The target is 50S ribosomal protein L7ae: MKEALNLLGLARRAGRLAAGRQAVRRNINRGKLLILAEDLSAREKERWHSEGKKYGFKVLEFSKKDELGRALGMRPVGILLLMDRGFARKMEVLLGEENLQKDSSR

The starting nanobody, numbered sequentially like the target, is: QVQLQESGGGLVQAGGSLRLSCAASGSIFDILVVGWYRQAPGKEREFVAAILSAGRITYADSVKGRFTISRDNAKNTVYLQMNSLKPEDTAVYYCAVADFSSPSKRYWGQGTQVTVSS

The two are predicted to dock like this:
């Protein structure tokens, strides 16, 4: 969890992350992984999953608006787009490893 | 939702081998992680091996060098080859997946029993 948030902060500083609906829309053609905050409405999540299918990138649901905002040094934000394959793959690995570390009885 | 069905369990003598299969319904290529877990009687379920979406493979220390996880994309199937089996490997083995839409959750198969006799 903490490592994934730090990776997003690094991606933003490197100019490889679009944050917020408007920035994501402007950069949608360069997307490699879309990240949606878990506390977005179901309707908004559905719309963005459709965008991922349309443009051919995966859509990950992760964290909450407030936590994402803090990790990026900005206001609460619910929609992020990674525009670099390397950052996207590392994000996927970190979240997969976190899943493997969770309580196995669930 | 992906449905999982394990098979290949059974009784085997220590030192022997078994190959477990996990057949998936639906697309396993949109899966964040797919893996094998096991639960011995009276113990908590524990991680054994996994394949992440990028193809990265990881093993629990207790099985490294003895178990090999793999998948056959054409058959939508994940395998666990278990060699040099020990009595402490006796457990119900479960296949589990997490998808990108719910990365903190796991969806479980029904399990297959592996019993290793001394």
């Amino acid at each position: 969890m903490k490592e994934a948030l730090n990776l997003l902060g690094l991606a933003r500083r490197a100019g490889r992350l679009a944050a917020g609906r408007q920035a994501v829309r402007r950069n949608i053609n360069r997307g490699k992984l879309l990240i949606l905050a878990e506390d977005l409405s179901a309707r908004e999540k559905e719309r963005w999953h459709s965008e991922g299918k349309k443009y051919g990138f995966k859509v990950l649901e992760f964290s909450k608006k407030d936590e994402l905002g803090r990790a990026l040094g900005m206001r609460p934000v619910g929609i992020l787009l990674l525009m670099d394959r390397g950052f996207a793959r590392k994000m996927e690995v970190l979240l997969g490893e976190e899943n493997l570390q969770k309580d196995s009885s669930r | 939702q992906v449905q999982l069905q394990e098979s290949g369990g059974g009784l085997v003598q220590a030192g022997g081998s078994l190959r477990l299969s996990c057949a998936a319904s639906g697309s396993i290529f949109d899966i964040l992680v797919v893996g094998w877990y096991r639960q011995a009687p009276g113990k908590e379920r524990e991680f054994v091996a996994a394949i992440l979406s990028a193809g990265r493979i990881t093993y629990a220390d207790s099985v490294k060098g003895r178990f090999t996880i793999s998948r056959d994309n054409a058959k939508n199937t994940v395998y666990l080859q278990m060699n040099s089996l020990k009595p402490e490997d006796t457990a119900v083995y479960y296949c589990a997946v997490a998808d990108f839409s719910s990365p903190s959750k796991r969806y479980w198969g029904q399990g297959t029993q592996v019993t290793v006799s001394s």

All structures here are computed, and every verdict on binding comes from a predicted interface score rather than a measurement.

## Glutamate at 106

What does the CDR3 substitution R106->E do? The mutant is far inferior by the score to the starting design, which remains the reference. The binder's arginine hydrogen-bonds to target N99 and the backbone of N99, K102 and D103. Glutamate's side chain cannot donate such bonds, which may explain why no reliable pose emerges.

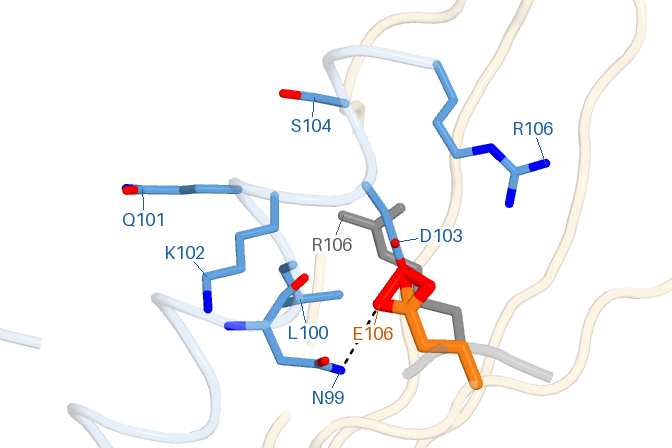
R106->E near target N99, K102 and D103, with the old side chain gray, the new one orange and target residues blue. Each close-up shows one of several predicted models, with close polar atoms joined by dashes; the description keeps to bonds found in a majority of the models.

## Positions 33 and 100

How do V33->L in CDR1 and F100->G in CDR3 fare together? They score as plainly inferior. Leucine keeps valine's contact with target L100 but loses N99. Glycine retains a backbone bond to target E61 but gives up the ring's packing against K58, L60 and E92. Small gains elsewhere apparently fail to compensate.

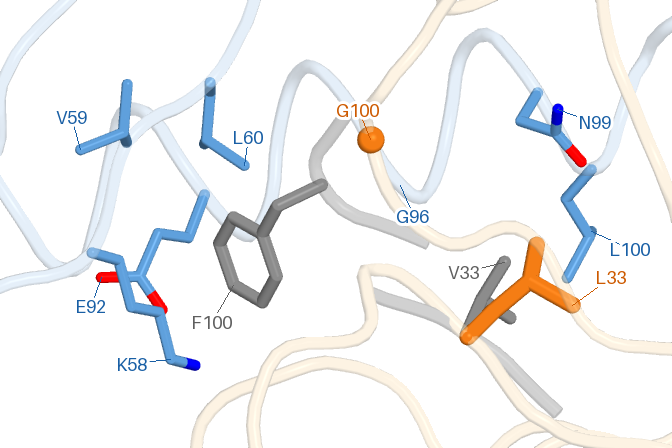
V33->L and F100->G with target K58, L60, E92 and L100.

## Positions 104 and 106

What about S104->G with R106->K, both in CDR3? This mutant ranks as far inferior and has no dependable pose. Both original residues touch target K102. Lysine keeps the charge but lacks arginine's branched array of hydrogen-bond donors, and glycine may loosen the loop. Either could be responsible.

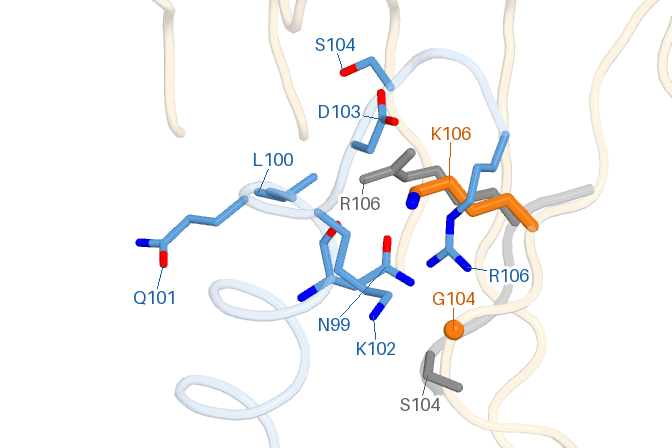
S104->G and R106->K overlaid on the reference pose near target N99, K102 and D103.

## Tyrosine at 32

What follows from L32->Y in CDR1? The score is far inferior. Leucine rests against E92, L95 and G96 on a target helix, where a larger, polar-tipped ring may not fit. The mutant cannot be placed with confidence.

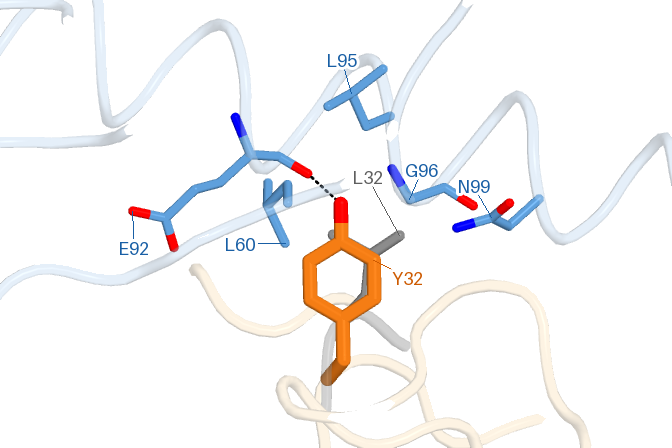
L32->Y beside target E92, L95 and G96.

## Leucine at 106

How does the binder respond to R106->L? It becomes far inferior by the score, with an uncertain pose. Leucine could in principle pack against target K102, but cannot reproduce arginine's hydrogen bonds.

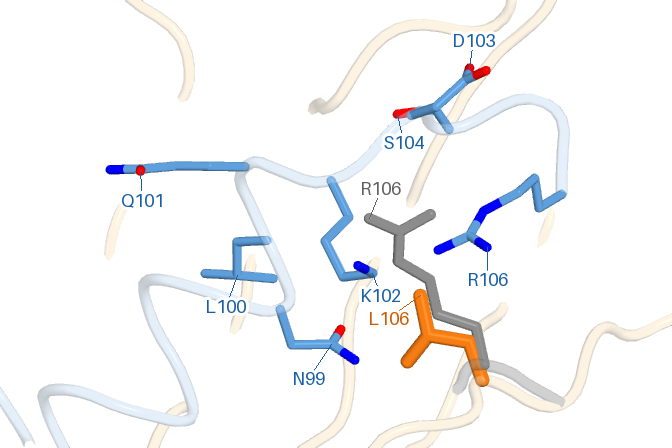
R106->L overlaid on the reference pose near target N99, K102 and D103.

## Alanine at 106

And the smaller R106->A? It too is far inferior and lacks a trustworthy pose. A methyl group is unlikely to clash, so the likelier problem is losing arginine's bonds to target N99, K102 and D103.

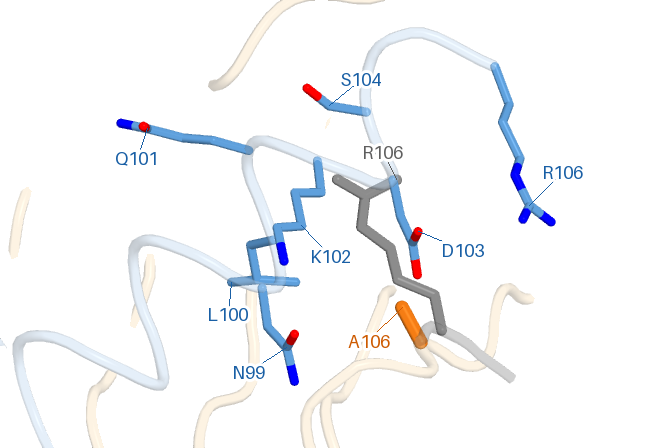
R106->A near target N99, K102 and D103.

## Positions 33 and 52

What happens with V33->I in CDR1 and L52->F in CDR2? The pair scores as far inferior, without a convincing pose. The valine touches target N99 and L100, and the leucine G96 and E97. Both replacements add bulk against that helix and may crowd it.

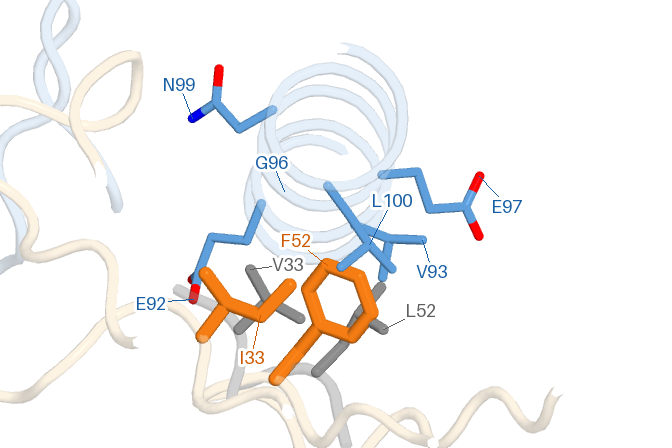
V33->I and L52->F along target G96, E97, N99 and L100.

## Positions 103 and 106

Where do P103->L and R106->T leave CDR3? The mutant is far inferior, its pose unresolved. Proline packs against target L60 and bonds through its backbone to N99. Leucine removes its rigidity, while threonine is probably too short for arginine's bonding network.

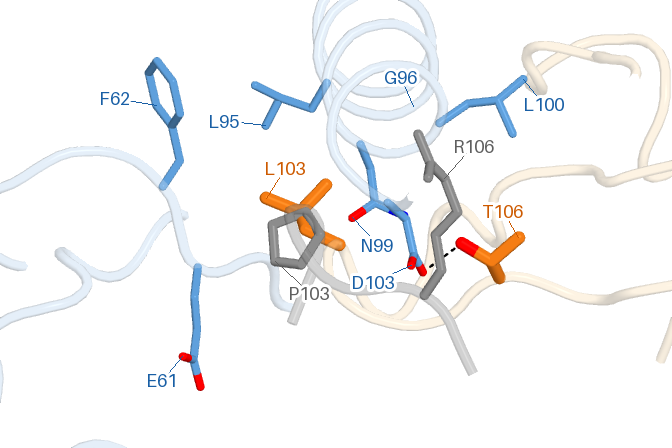
P103->L and R106->T near target L95, N99 and D103.

## Leucine at 105

What is the effect of K105->L in CDR3? The score marks it far inferior, and no firm pose is found. The lysine bonds to target N99 only through its backbone, which leucine shares, so the contacts do not explain this result.

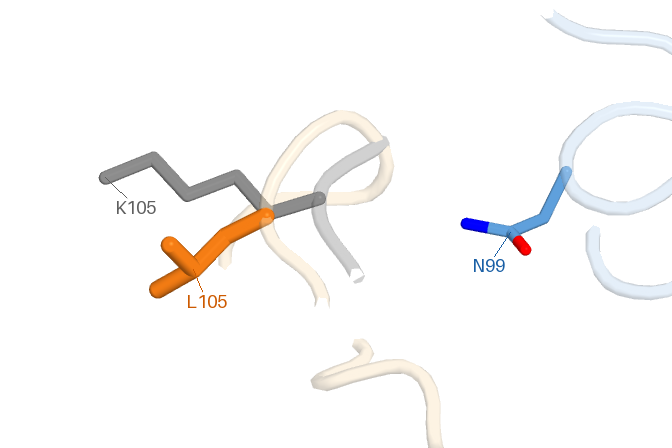
K105->L overlaid on the reference pose beside target N99.

## Lysine at 103

How does P103->K compare? It is far inferior to the reference. Proline's contacts with target L60 and N99 vanish, and lysine makes no lasting ones. A compact ring probably suits this spot better than a flexible, charged chain.

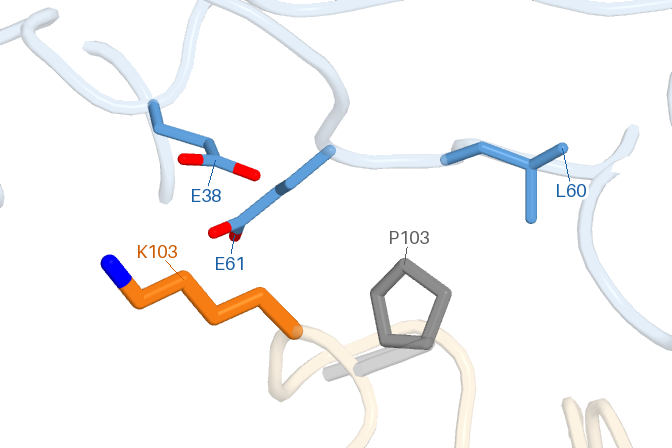
P103->K with target E38, L60 and E61.

## Isoleucine at 29

What does F29->I bring to CDR1? The mutant is plainly superior by the score and becomes the reference. Neither side chain steadily touches the target, and binder V33 loses its contact with target N99. The contacts offer no explanation, though loop shape might matter.

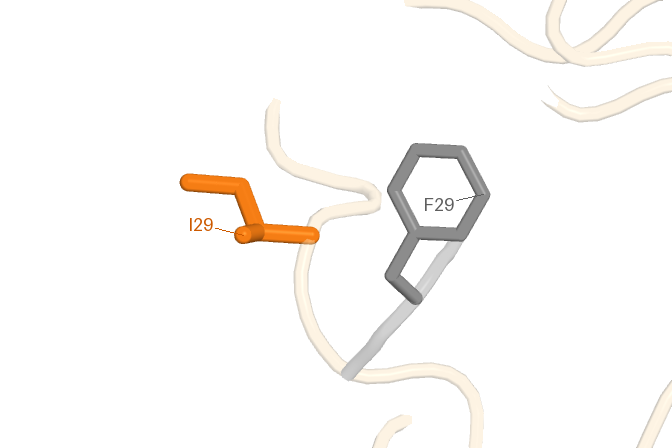
F29->I with the old binder overlaid on the new pose and no target residue close enough to draw.

## Positions 100 and 105

How do F100->P and K105->T perform in CDR3? They are far inferior to the F29->I reference, yielding no credible pose. There, the phenylalanine covers target L33, K58, L60 and E92, and the lysine's backbone bonds to N99. Proline probably cannot cover that patch, but threonine may share the blame.

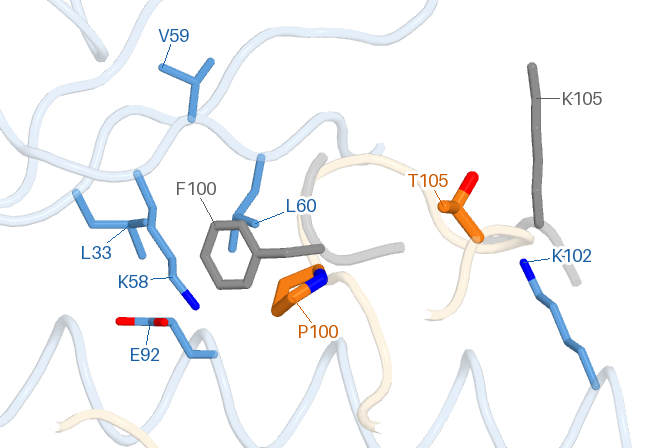
F100->P and K105->T near target L33, K58, L60 and E92.

## Positions 102 and 104

What comes of S102->N with S104->G in CDR3? Their score is far inferior and their pose doubtful. Binder S102 only grazes target E61, while binder S104 makes a backbone bond to K102. Both mutants containing S104->G fare badly, possibly through loop flexibility, but neither isolates it.

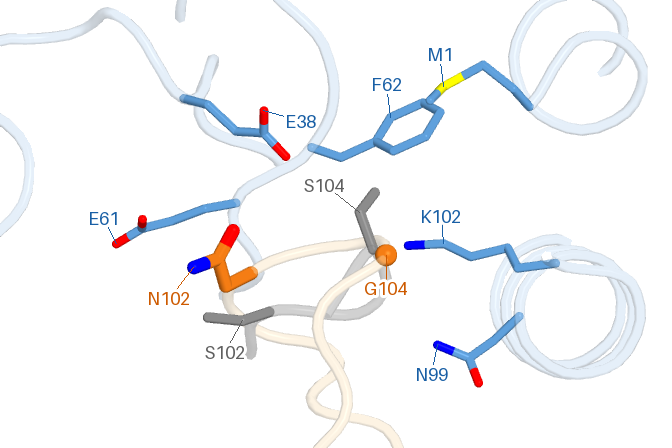
S102->N and S104->G overlaid on the reference pose near target E61 and K102.

## Positions 30 and 56

What results from D30->P in CDR1 and R56->N in CDR2? This mutant is far superior by the score, and both substitutions join F29->I in the reference. Proline packs against target K58, replacing a salt bridge. Asparagine trades a salt bridge with target E97 for a hydrogen bond to R89.

Binder L52 gains target V93 and binder A54 gains R89, while a few other contacts lapse. Proline may stiffen CDR1, and a neutral residue may sit more comfortably near the positive R89, but the credit cannot be divided.

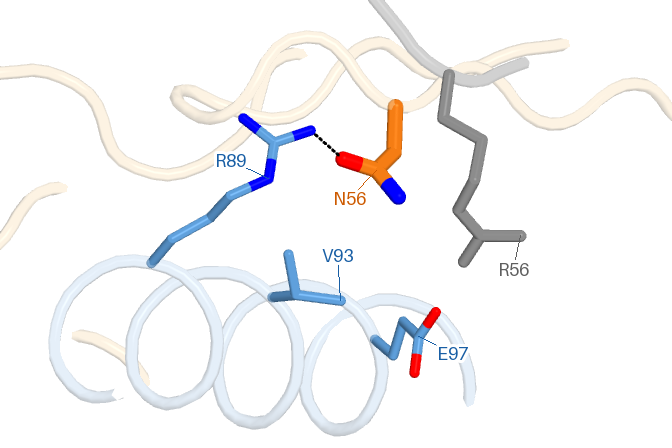
R56->N with target R89, V93 and E97.

## Proline at 54

What does A54->P do in CDR2? It proves far inferior, leaving the pose in doubt. Alanine packs against target R89 and bonds to it through the backbone. Proline restricts backbone angles and may disrupt that geometry.

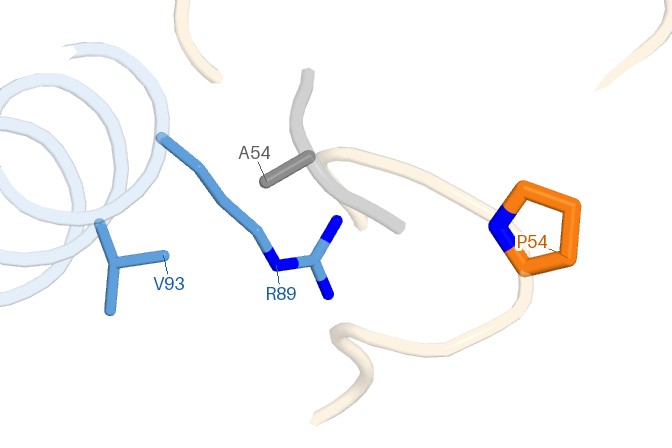
A54->P overlaid on the reference pose near target R89 and V93.

## Positions 54 and 101

How do A54->V in CDR2 and S101->T in CDR3 turn out? By the score they are plainly superior, and both are kept. Valine preserves alanine's contacts with target R89 and also reaches E92. Threonine, like serine, rests against target E61. The extra packing may help, though neither substitution is tested alone.

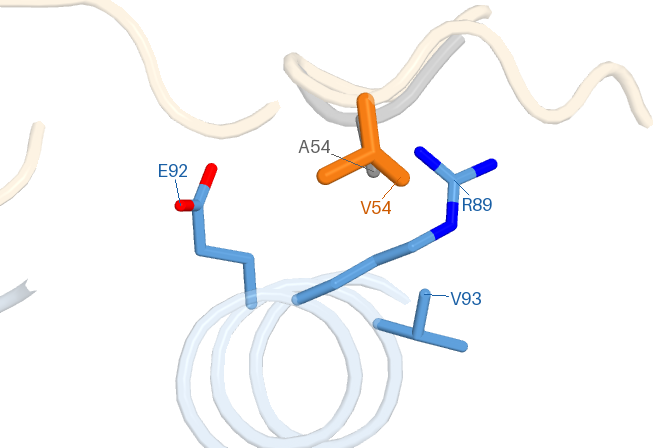
A54->V beside target R89, E92 and V93.

## The resulting design

The best design carries F29->I, D30->P, A54->V, R56->N and S101->T. It is far superior to the start by the score, with a confidently predicted interface.

Its sequence is: QVQLQESGGGLVQAGGSLRLSCAASGSIIPILVVGWYRQAPGKEREFVAAILSVGNITYADSVKGRFTISRDNAKNTVYLQMNSLKPEDTAVYYCAVADFTSPSKRYWGQGTQVTVSS

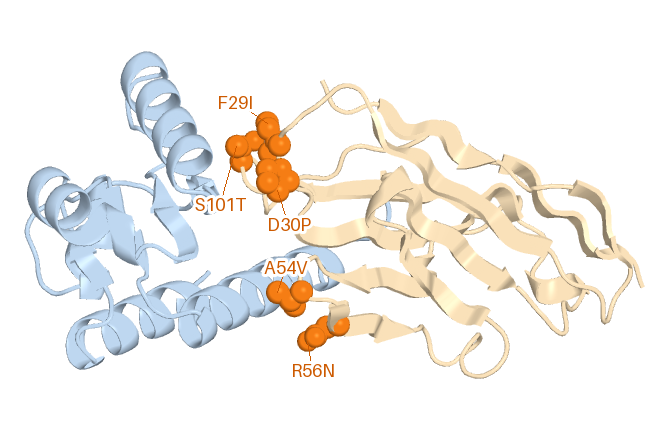
The final complex, with the target pale blue, the binder pale orange and side chains that differ from the start as orange spheres.

## What the target wants

In CDR3, the predictions favor arginine at binder position 106, donating hydrogen bonds to target N99, K102 and D103. They also favor aromatic F100 over the patch around target L60, compact P103 beside it, and retaining K105. Against the target helix spanning E92 to L100, the binder's moderately sized hydrophobic L32, V33 and L52 appear well suited.

At the edges, the favored binder pairs P30 against target K58 with neutral N56 bonding to R89, and V54 against R89 and E92 with T101 against E61. The original salt bridges appear dispensable, and I29 is preferred for reasons the contacts leave open.

The predictions discourage replacing binder R106, tyrosine at 32, proline at 54, lysine at 103 and leucine at 105. Enlarging 33 or 52, removing the ring at 100 and placing glycine at 104 also look risky, although that evidence comes only from paired substitutions.